# Fitting a helical minibinder to an Orf172 domain protein

A glycine, the one residue without a side chain, sits in a helix among the glutamates and leucines of this binding site. The target is a bacterial protein annotated as containing a bacteriophage T5 Orf172 DNA-binding domain. Every structure and binding effect described here comes from computation, not measurement.

Target sequence: MNTHYVYLIACRGENKTYVKIGLTSSIQRRLSNIQTGCPHPITHAFVVRSAYREEVEGLEKLLHILLEPECLRAEWYEGTESFFETLDAVLSRINEGGFTHEDFWDMPDFVGPGFEIMLHRHEFQFLRIQLPIRKGCDPIENAQDTCAAEIADILL

Starting binder, 68 residues: GKSEYINRLEALFKIDDIEEQIEGLRELIREARRIAEGESSTLYDLMIFVGERQIKRLLREQAEREAQ

The binder's first and third helices meet the target around that glycine, Gly58. Each round mutates the binder and compares it with the parent sequence, the best design so far.

## Round 1: asparagine in place of Leu43

Does this mutation favour or disfavour binding?

Prediction: It strongly disfavours binding. Leu43, on the third helix, rests against the target's Glu55 and Gly58, and the variant has no reliable pose. A shorter, polar side chain probably fills this spot poorly.

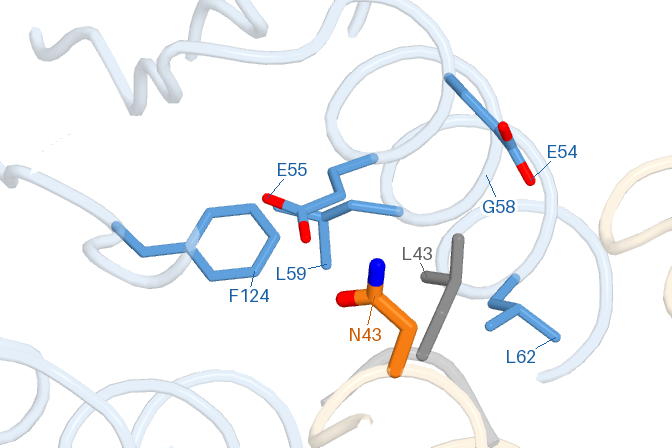
Asparagine (orange) in place of Leu43 (gray), overlaid on the parent pose, with target residues including Glu55 and Gly58 in blue. The close-ups each come from a single predicted structure, whose polar contacts are dashed; the text goes by what most predictions agree on, which may be fewer bonds.

## Round 2: alanine in place of Leu9, glycine in place of Phe13

Could you tell me whether this pair improves affinity?

Prediction: No, affinity drops sharply, and the binder cannot be placed with confidence. In the parent's first helix, Leu9 grazes the target's Leu62 and Phe13 covers its Ile65 and Leu66. Both mutations remove hydrophobic surface, and glycine may also loosen the helix.

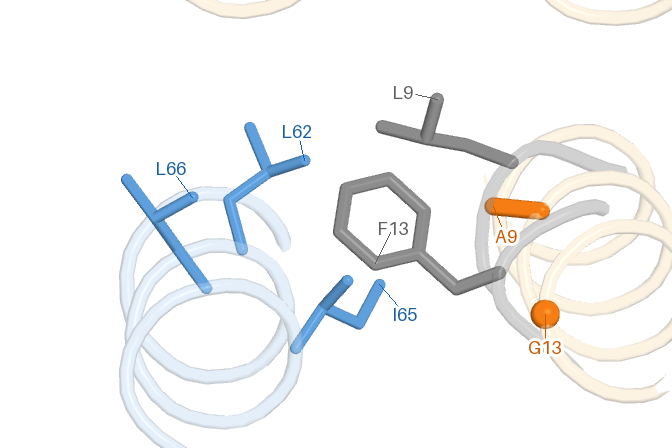
Alanine and glycine in place of Leu9 and Phe13, overlaid near target Leu62, Ile65 and Leu66.

## Round 3: aspartate in place of Glu10, isoleucine in place of Leu46

Do these mutations make a weaker binder?

Prediction: Not weaker; stronger, in fact, and both are kept. Asp10 lies against the target's Lys61 and Ile65 but loses the salt bridge that Glu10 makes with that lysine. Ile46 retains target Leu62, Val90 and Ile94 while giving up Arg93, and the binder's Leu43 now reaches target Leu59. Better hydrophobic fit may be responsible, though neither mutation is tested alone.

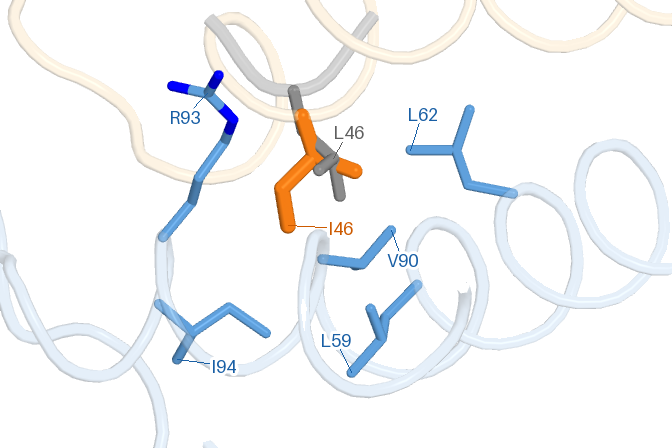
Isoleucine in place of Leu46, among target Leu59, Leu62, Val90, Arg93 and Ile94.

## Round 4: phenylalanine in place of Leu43

Is binding favoured by this substitution?

Prediction: It is heavily disfavoured. Leucine contacts the target's Glu55, Gly58 and Leu59, whereas phenylalanine yields no dependable complex. Since both are hydrophobic, size and shape probably matter here too.

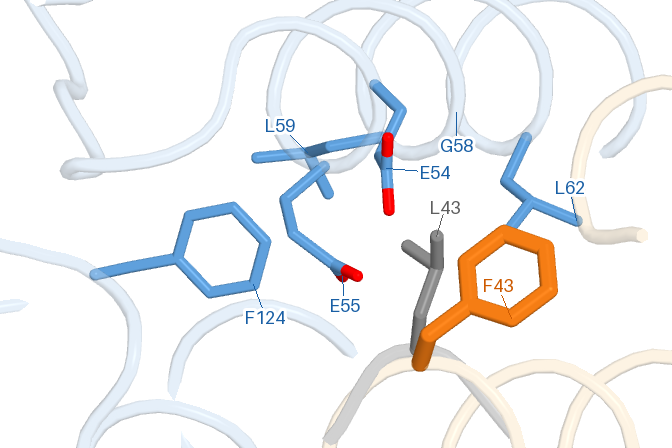
Phenylalanine in place of Leu43, overlaid near target Glu55, Gly58 and Leu59.

## Round 5: alanine in place of Ile6, phenylalanine in place of Asn7, tyrosine in place of Phe49

Would these three improve affinity?

Prediction: No, affinity falls steeply and the pose becomes uncertain. Ile6 sits on the target's Gly58, Lys61 and Leu62, Asn7 hydrogen-bonds to its Lys61, and Phe49 lies on its Ala89, Val90 and Arg93. Lost bulk, a lost hydrogen bond or the added hydroxyl could each contribute.

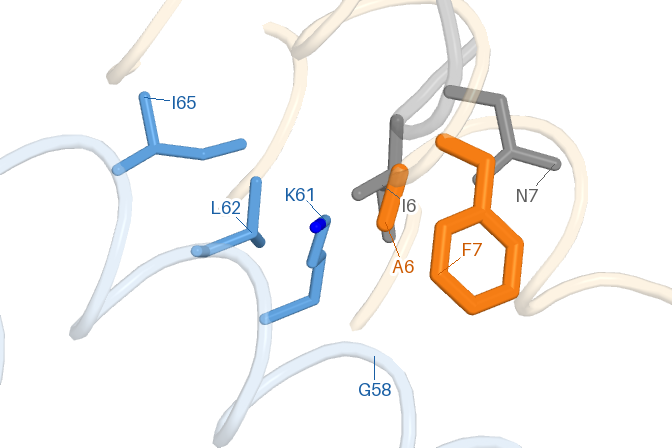
Alanine and phenylalanine in place of Ile6 and Asn7, near target Gly58, Lys61 and Leu62.

## Round 6: tyrosine in place of Leu9

I wonder, does this change weaken the binder?

Prediction: Yes, it is far weaker, with no trustworthy pose. Leu9 touches the target's Ile65 in this parent. A large ring with a polar tip may crowd the interface or the binder's own core.

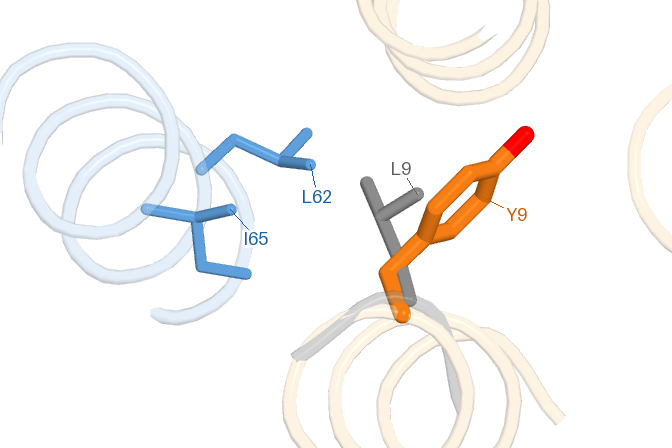
Tyrosine in place of Leu9, overlaid near target Leu62 and Ile65.

## Round 7: glutamine in place of Leu43

How does binding respond to this mutation?

Prediction: It is strongly disfavoured, and no convincing complex forms. Glutamine is near leucine in size but would bring an amide to the target's Glu55, Gly58 and Leu59. With asparagine and phenylalanine, this suggests a need for both leucine's shape and its nonpolar character.

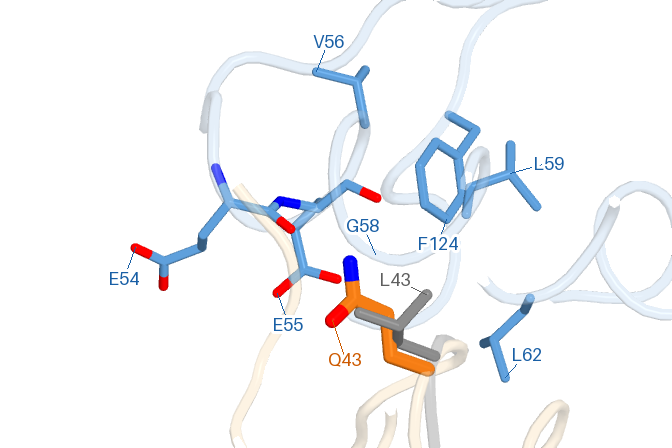
Glutamine in place of Leu43, overlaid near target Glu55, Gly58 and Leu59.

## Round 8: proline in place of Ser40

Might you tell me whether this improves affinity?

Prediction: Yes, affinity improves, and Pro40 joins the parent sequence. Ser40, in the loop before the third helix, leans on and hydrogen-bonds to the target's Arg121, which proline only brushes. The contacts do not explain the gain; proline may stiffen the loop in a useful shape.

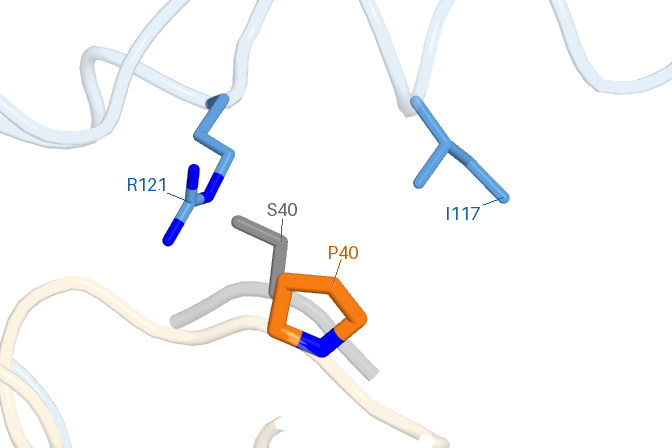
Proline in place of Ser40, beside target Ile117 and Arg121.

## Round 9: threonine in place of Arg53

Is the resulting binder any weaker?

Prediction: No, it is stronger, so Thr53 stays. Threonine keeps arginine's contact with the target's Leu66 but not its hydrogen bond to Thr86. The binder's Arg57 gains a hydrogen bond to the Leu66 backbone, while the backbone of its Thr42 loses one to target Glu123. The smaller side chain may give Arg57 room to approach.

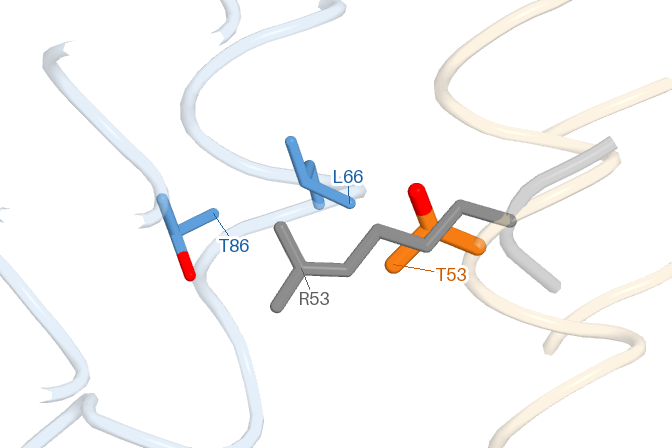
Threonine in place of Arg53, beside target Leu66 and Thr86.

## Round 10: leucine in place of Ile6 and of Phe49, glutamate in place of Arg57

Does this combination help or hinder binding?

Prediction: It hinders binding greatly, leaving the pose unresolved. The mutations reshape the side chains over the target's Gly58, Lys61 and Leu62 (position 6) and its Leu66, Ala89, Val90 and Arg93 (position 49). Glutamate also cannot donate Arg57's hydrogen bond to the target backbone. Their separate effects are unknown.

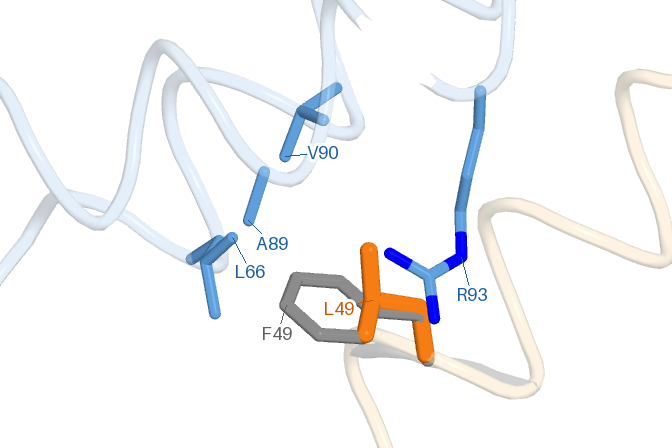
Leucine in place of Phe49, overlaid near target Leu66, Ala89, Val90 and Arg93.

## Round 11: tyrosine in place of Ile6, glutamine in place of Leu43

Can you say whether affinity rises with this pair?

Prediction: No, it drops a long way, without a credible pose. Both original residues touch the target's Gly58, where tyrosine may be too bulky. However, Gln43 is already damaging alone in round 7, so little can be concluded about Tyr6.

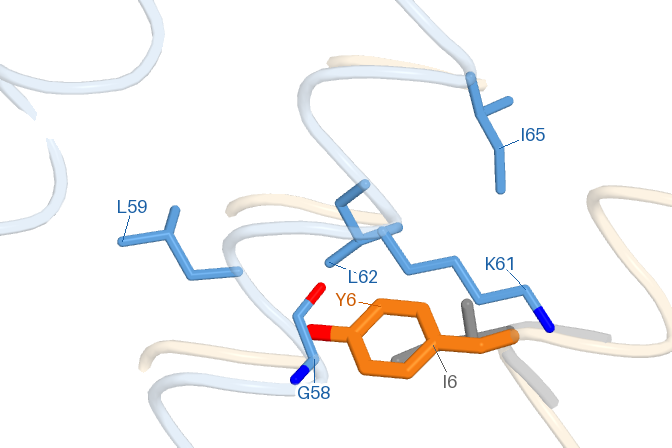
Tyrosine in place of Ile6, overlaid near target Gly58, Lys61 and Leu62.

## Round 12: glutamine in place of Leu9, tyrosine in place of Leu43, lysine in place of Arg57

Would these mutations leave the binder weaker?

Prediction: Yes, much weaker, and its placement is unclear. They alter a light touch on the target's Leu62, the packing on its Glu55, Gly58 and Leu59, and the hydrogen bond to its Leu66, respectively. Tyr43 is a plausible cause, given phenylalanine's result there, but is not isolated.

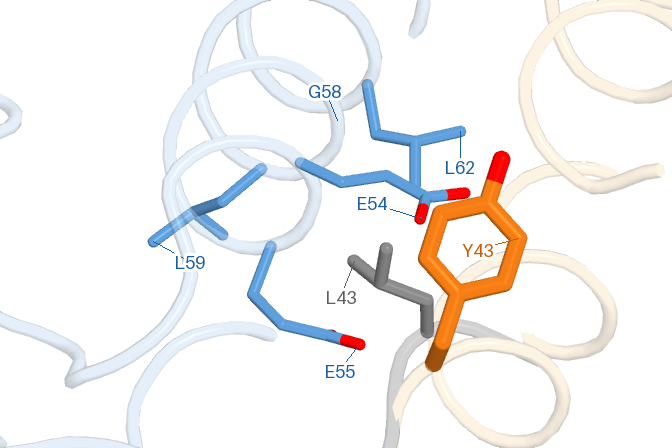
Tyrosine in place of Leu43, overlaid near target Glu55, Gly58 and Leu59.

## Round 13: valine in place of Phe13, glycine in place of Glu39, leucine in place of Phe49

Is this set favourable or unfavourable for binding?

Prediction: It is favourable, and all three carry forward. Val13 still meets the target's Ile65, and Leu49 keeps its Ala89, Val90 and Arg93 while releasing Leu66. Loop position 39 has no lasting contact before or after.

Elsewhere in the binder, Leu9 gains target Ile65, Leu43 leaves Gly58, and Ser41 and the Thr42 backbone form hydrogen bonds to Glu123. Smaller side chains and a more pliable loop may let the binder settle differently. Leu49 is evidently tolerated here, which points tentatively to its companions in round 10.

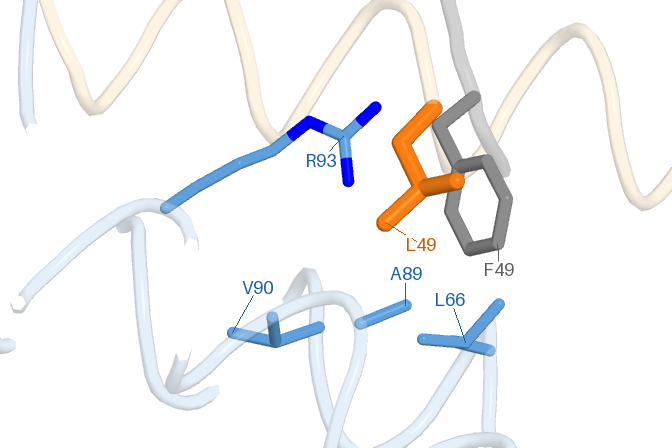
Leucine in place of Phe49, beside target Leu66, Ala89, Val90 and Arg93.

## Round 14: proline in place of Lys2, phenylalanine in place of Val13, leucine in place of Ile46

Could you tell me if these raise affinity?

Prediction: No, affinity drops. Pro2 loses lysine's salt bridge with the target's Glu55, Phe13 touches Ile65 as valine does, and Leu46 no longer reaches Leu59. The binder's Leu43 regains target Gly58, but its Leu9, Asp10 and Ser41 lose contacts with Ile65, Lys61 and Glu123, respectively. No single mutation can be blamed.

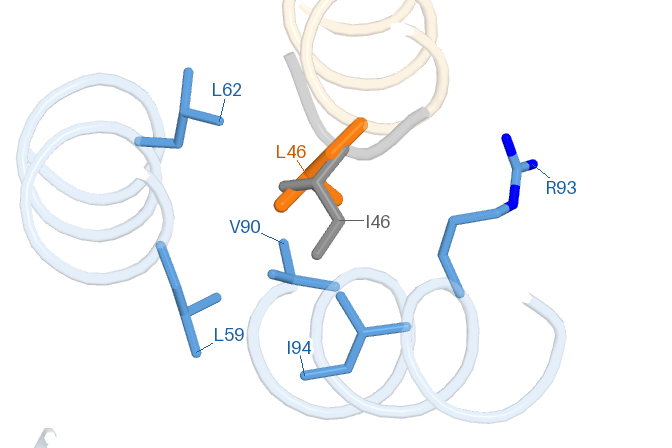
Leucine in place of Ile46, among target Leu59, Leu62, Val90, Arg93 and Ile94.

## Round 15: valine in place of Ile6, tyrosine in place of Glu37, alanine in place of Ile46

I wonder whether binding weakens with these three?

Prediction: Yes, considerably. Val6 keeps isoleucine's partners, Tyr37 on the second helix picks up the target's Pro108, and binder residues 2 and 3 gain backbone hydrogen bonds to its Glu54. But Ala46 scarcely reaches the hydrophobic cluster of target Leu62, Val90 and Ile94, and binder residues 41 to 43 lose hydrogen bonds to Glu123. The underfilled cluster seems the likeliest cause.

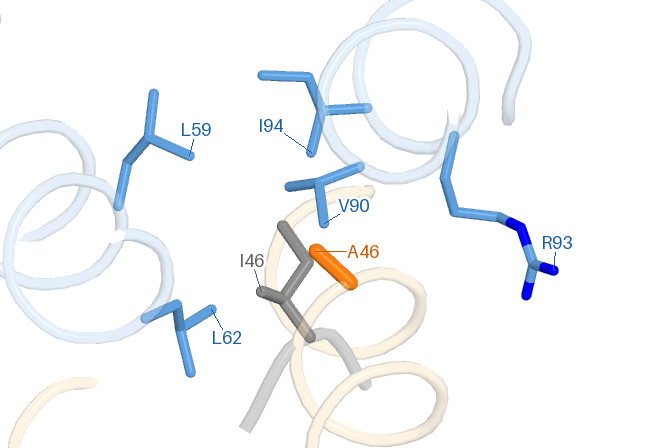
Alanine in place of Ile46, among target Leu59, Leu62, Val90, Arg93 and Ile94.

## Round 16: serine in place of Asp45, tryptophan in place of Leu49

Does this pair work for or against binding?

Prediction: Strongly against. Ser45 loses aspartate's faint contact with the target's Arg93. Trp49 adds target Leu66 to leucine's partners, but the pose shifts, and the binder's Asp10, Ser41 and Leu43 lose contacts with Lys61, Glu123 and Leu59, respectively. The large ring may be levering the binder out of position.

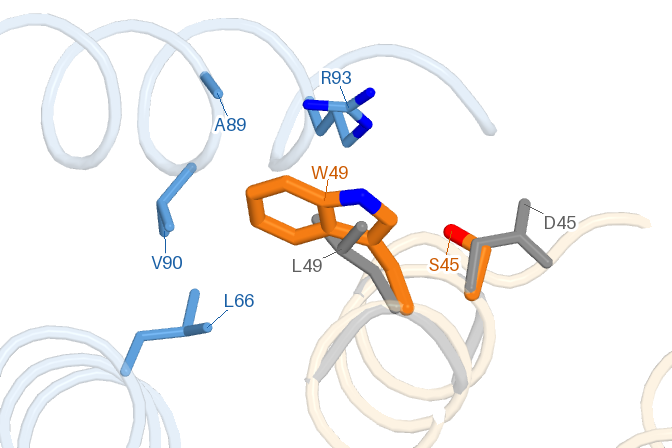
Tryptophan and serine in place of Leu49 and Asp45, with the parent overlaid on the new pose, near target Leu66, Ala89, Val90 and Arg93.

## Round 17: phenylalanine in place of Leu43, serine in place of Val50

Would you expect these mutations to improve affinity?

Prediction: No, it falls sharply, and no reliable pose emerges. Leu43 here touches the target's Glu55, Leu59, Leu62 and Phe124, while Val50 covers its Leu62, Ile65 and Leu66. Serine suits such a nonpolar patch poorly in principle, but round 4 suggests that Phe43 alone could account for the loss.

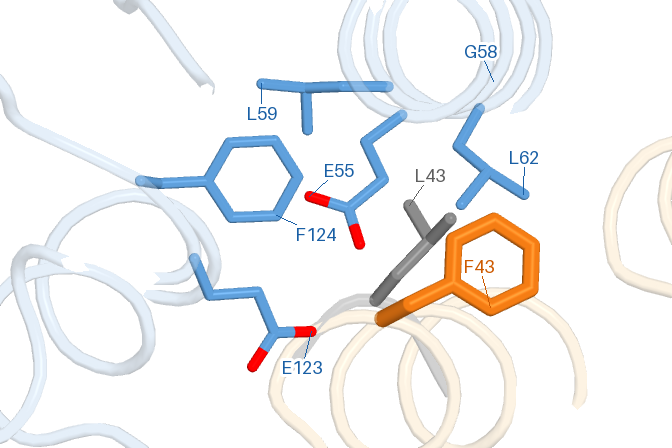
Phenylalanine in place of Leu43, overlaid near target Glu55, Leu59, Leu62 and Phe124.

## The overall best design

The best design comes from round 13 and carries Asp10, Val13, Gly39, Pro40, Ile46, Leu49 and Thr53. It has a confidently modelled interface and is predicted to bind far better than the start.

Final sequence: GKSEYINRLDALVKIDDIEEQIEGLRELIREARRIAEGGPSTLYDIMILVGETQIKRLLREQAEREAQ

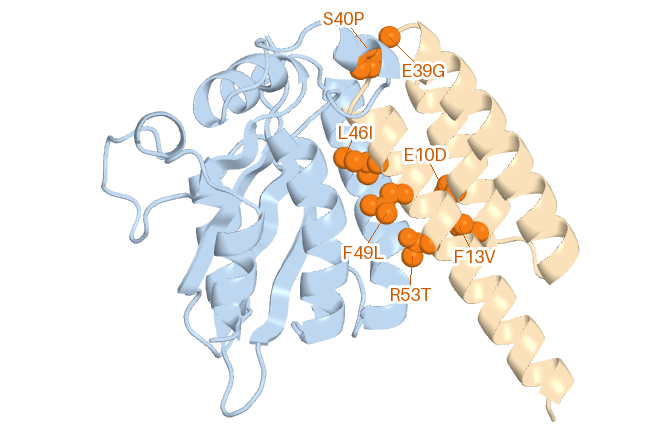
The final complex, with the target pale blue, the binder pale orange and the mutated side chains as orange spheres.

## What does this target want from a binder?

The predictions favour medium-sized aliphatic side chains across the target's Leu59, Leu62, Ile65, Leu66, Val90 and Ile94. The clearest case is the binder's Leu43, with Ile46, Leu49 and Val50 continuing along the third helix and Ile6, Leu9 and Val13 along the first. Evidence for most of these comes from combined mutations.

At the rim, the favoured design pairs binder Lys2 with target Glu55, Asn7 with Lys61, residues 41 to 43 with Glu123, and Arg57 with the Leu66 backbone. Proline at binder position 40 and threonine at 53 each help in the models, despite giving up a hydrogen bond.

The predictions argue against amides or aromatic rings at binder position 43 and tyrosine at 9, and less directly against alanine at 46 and tryptophan at 49.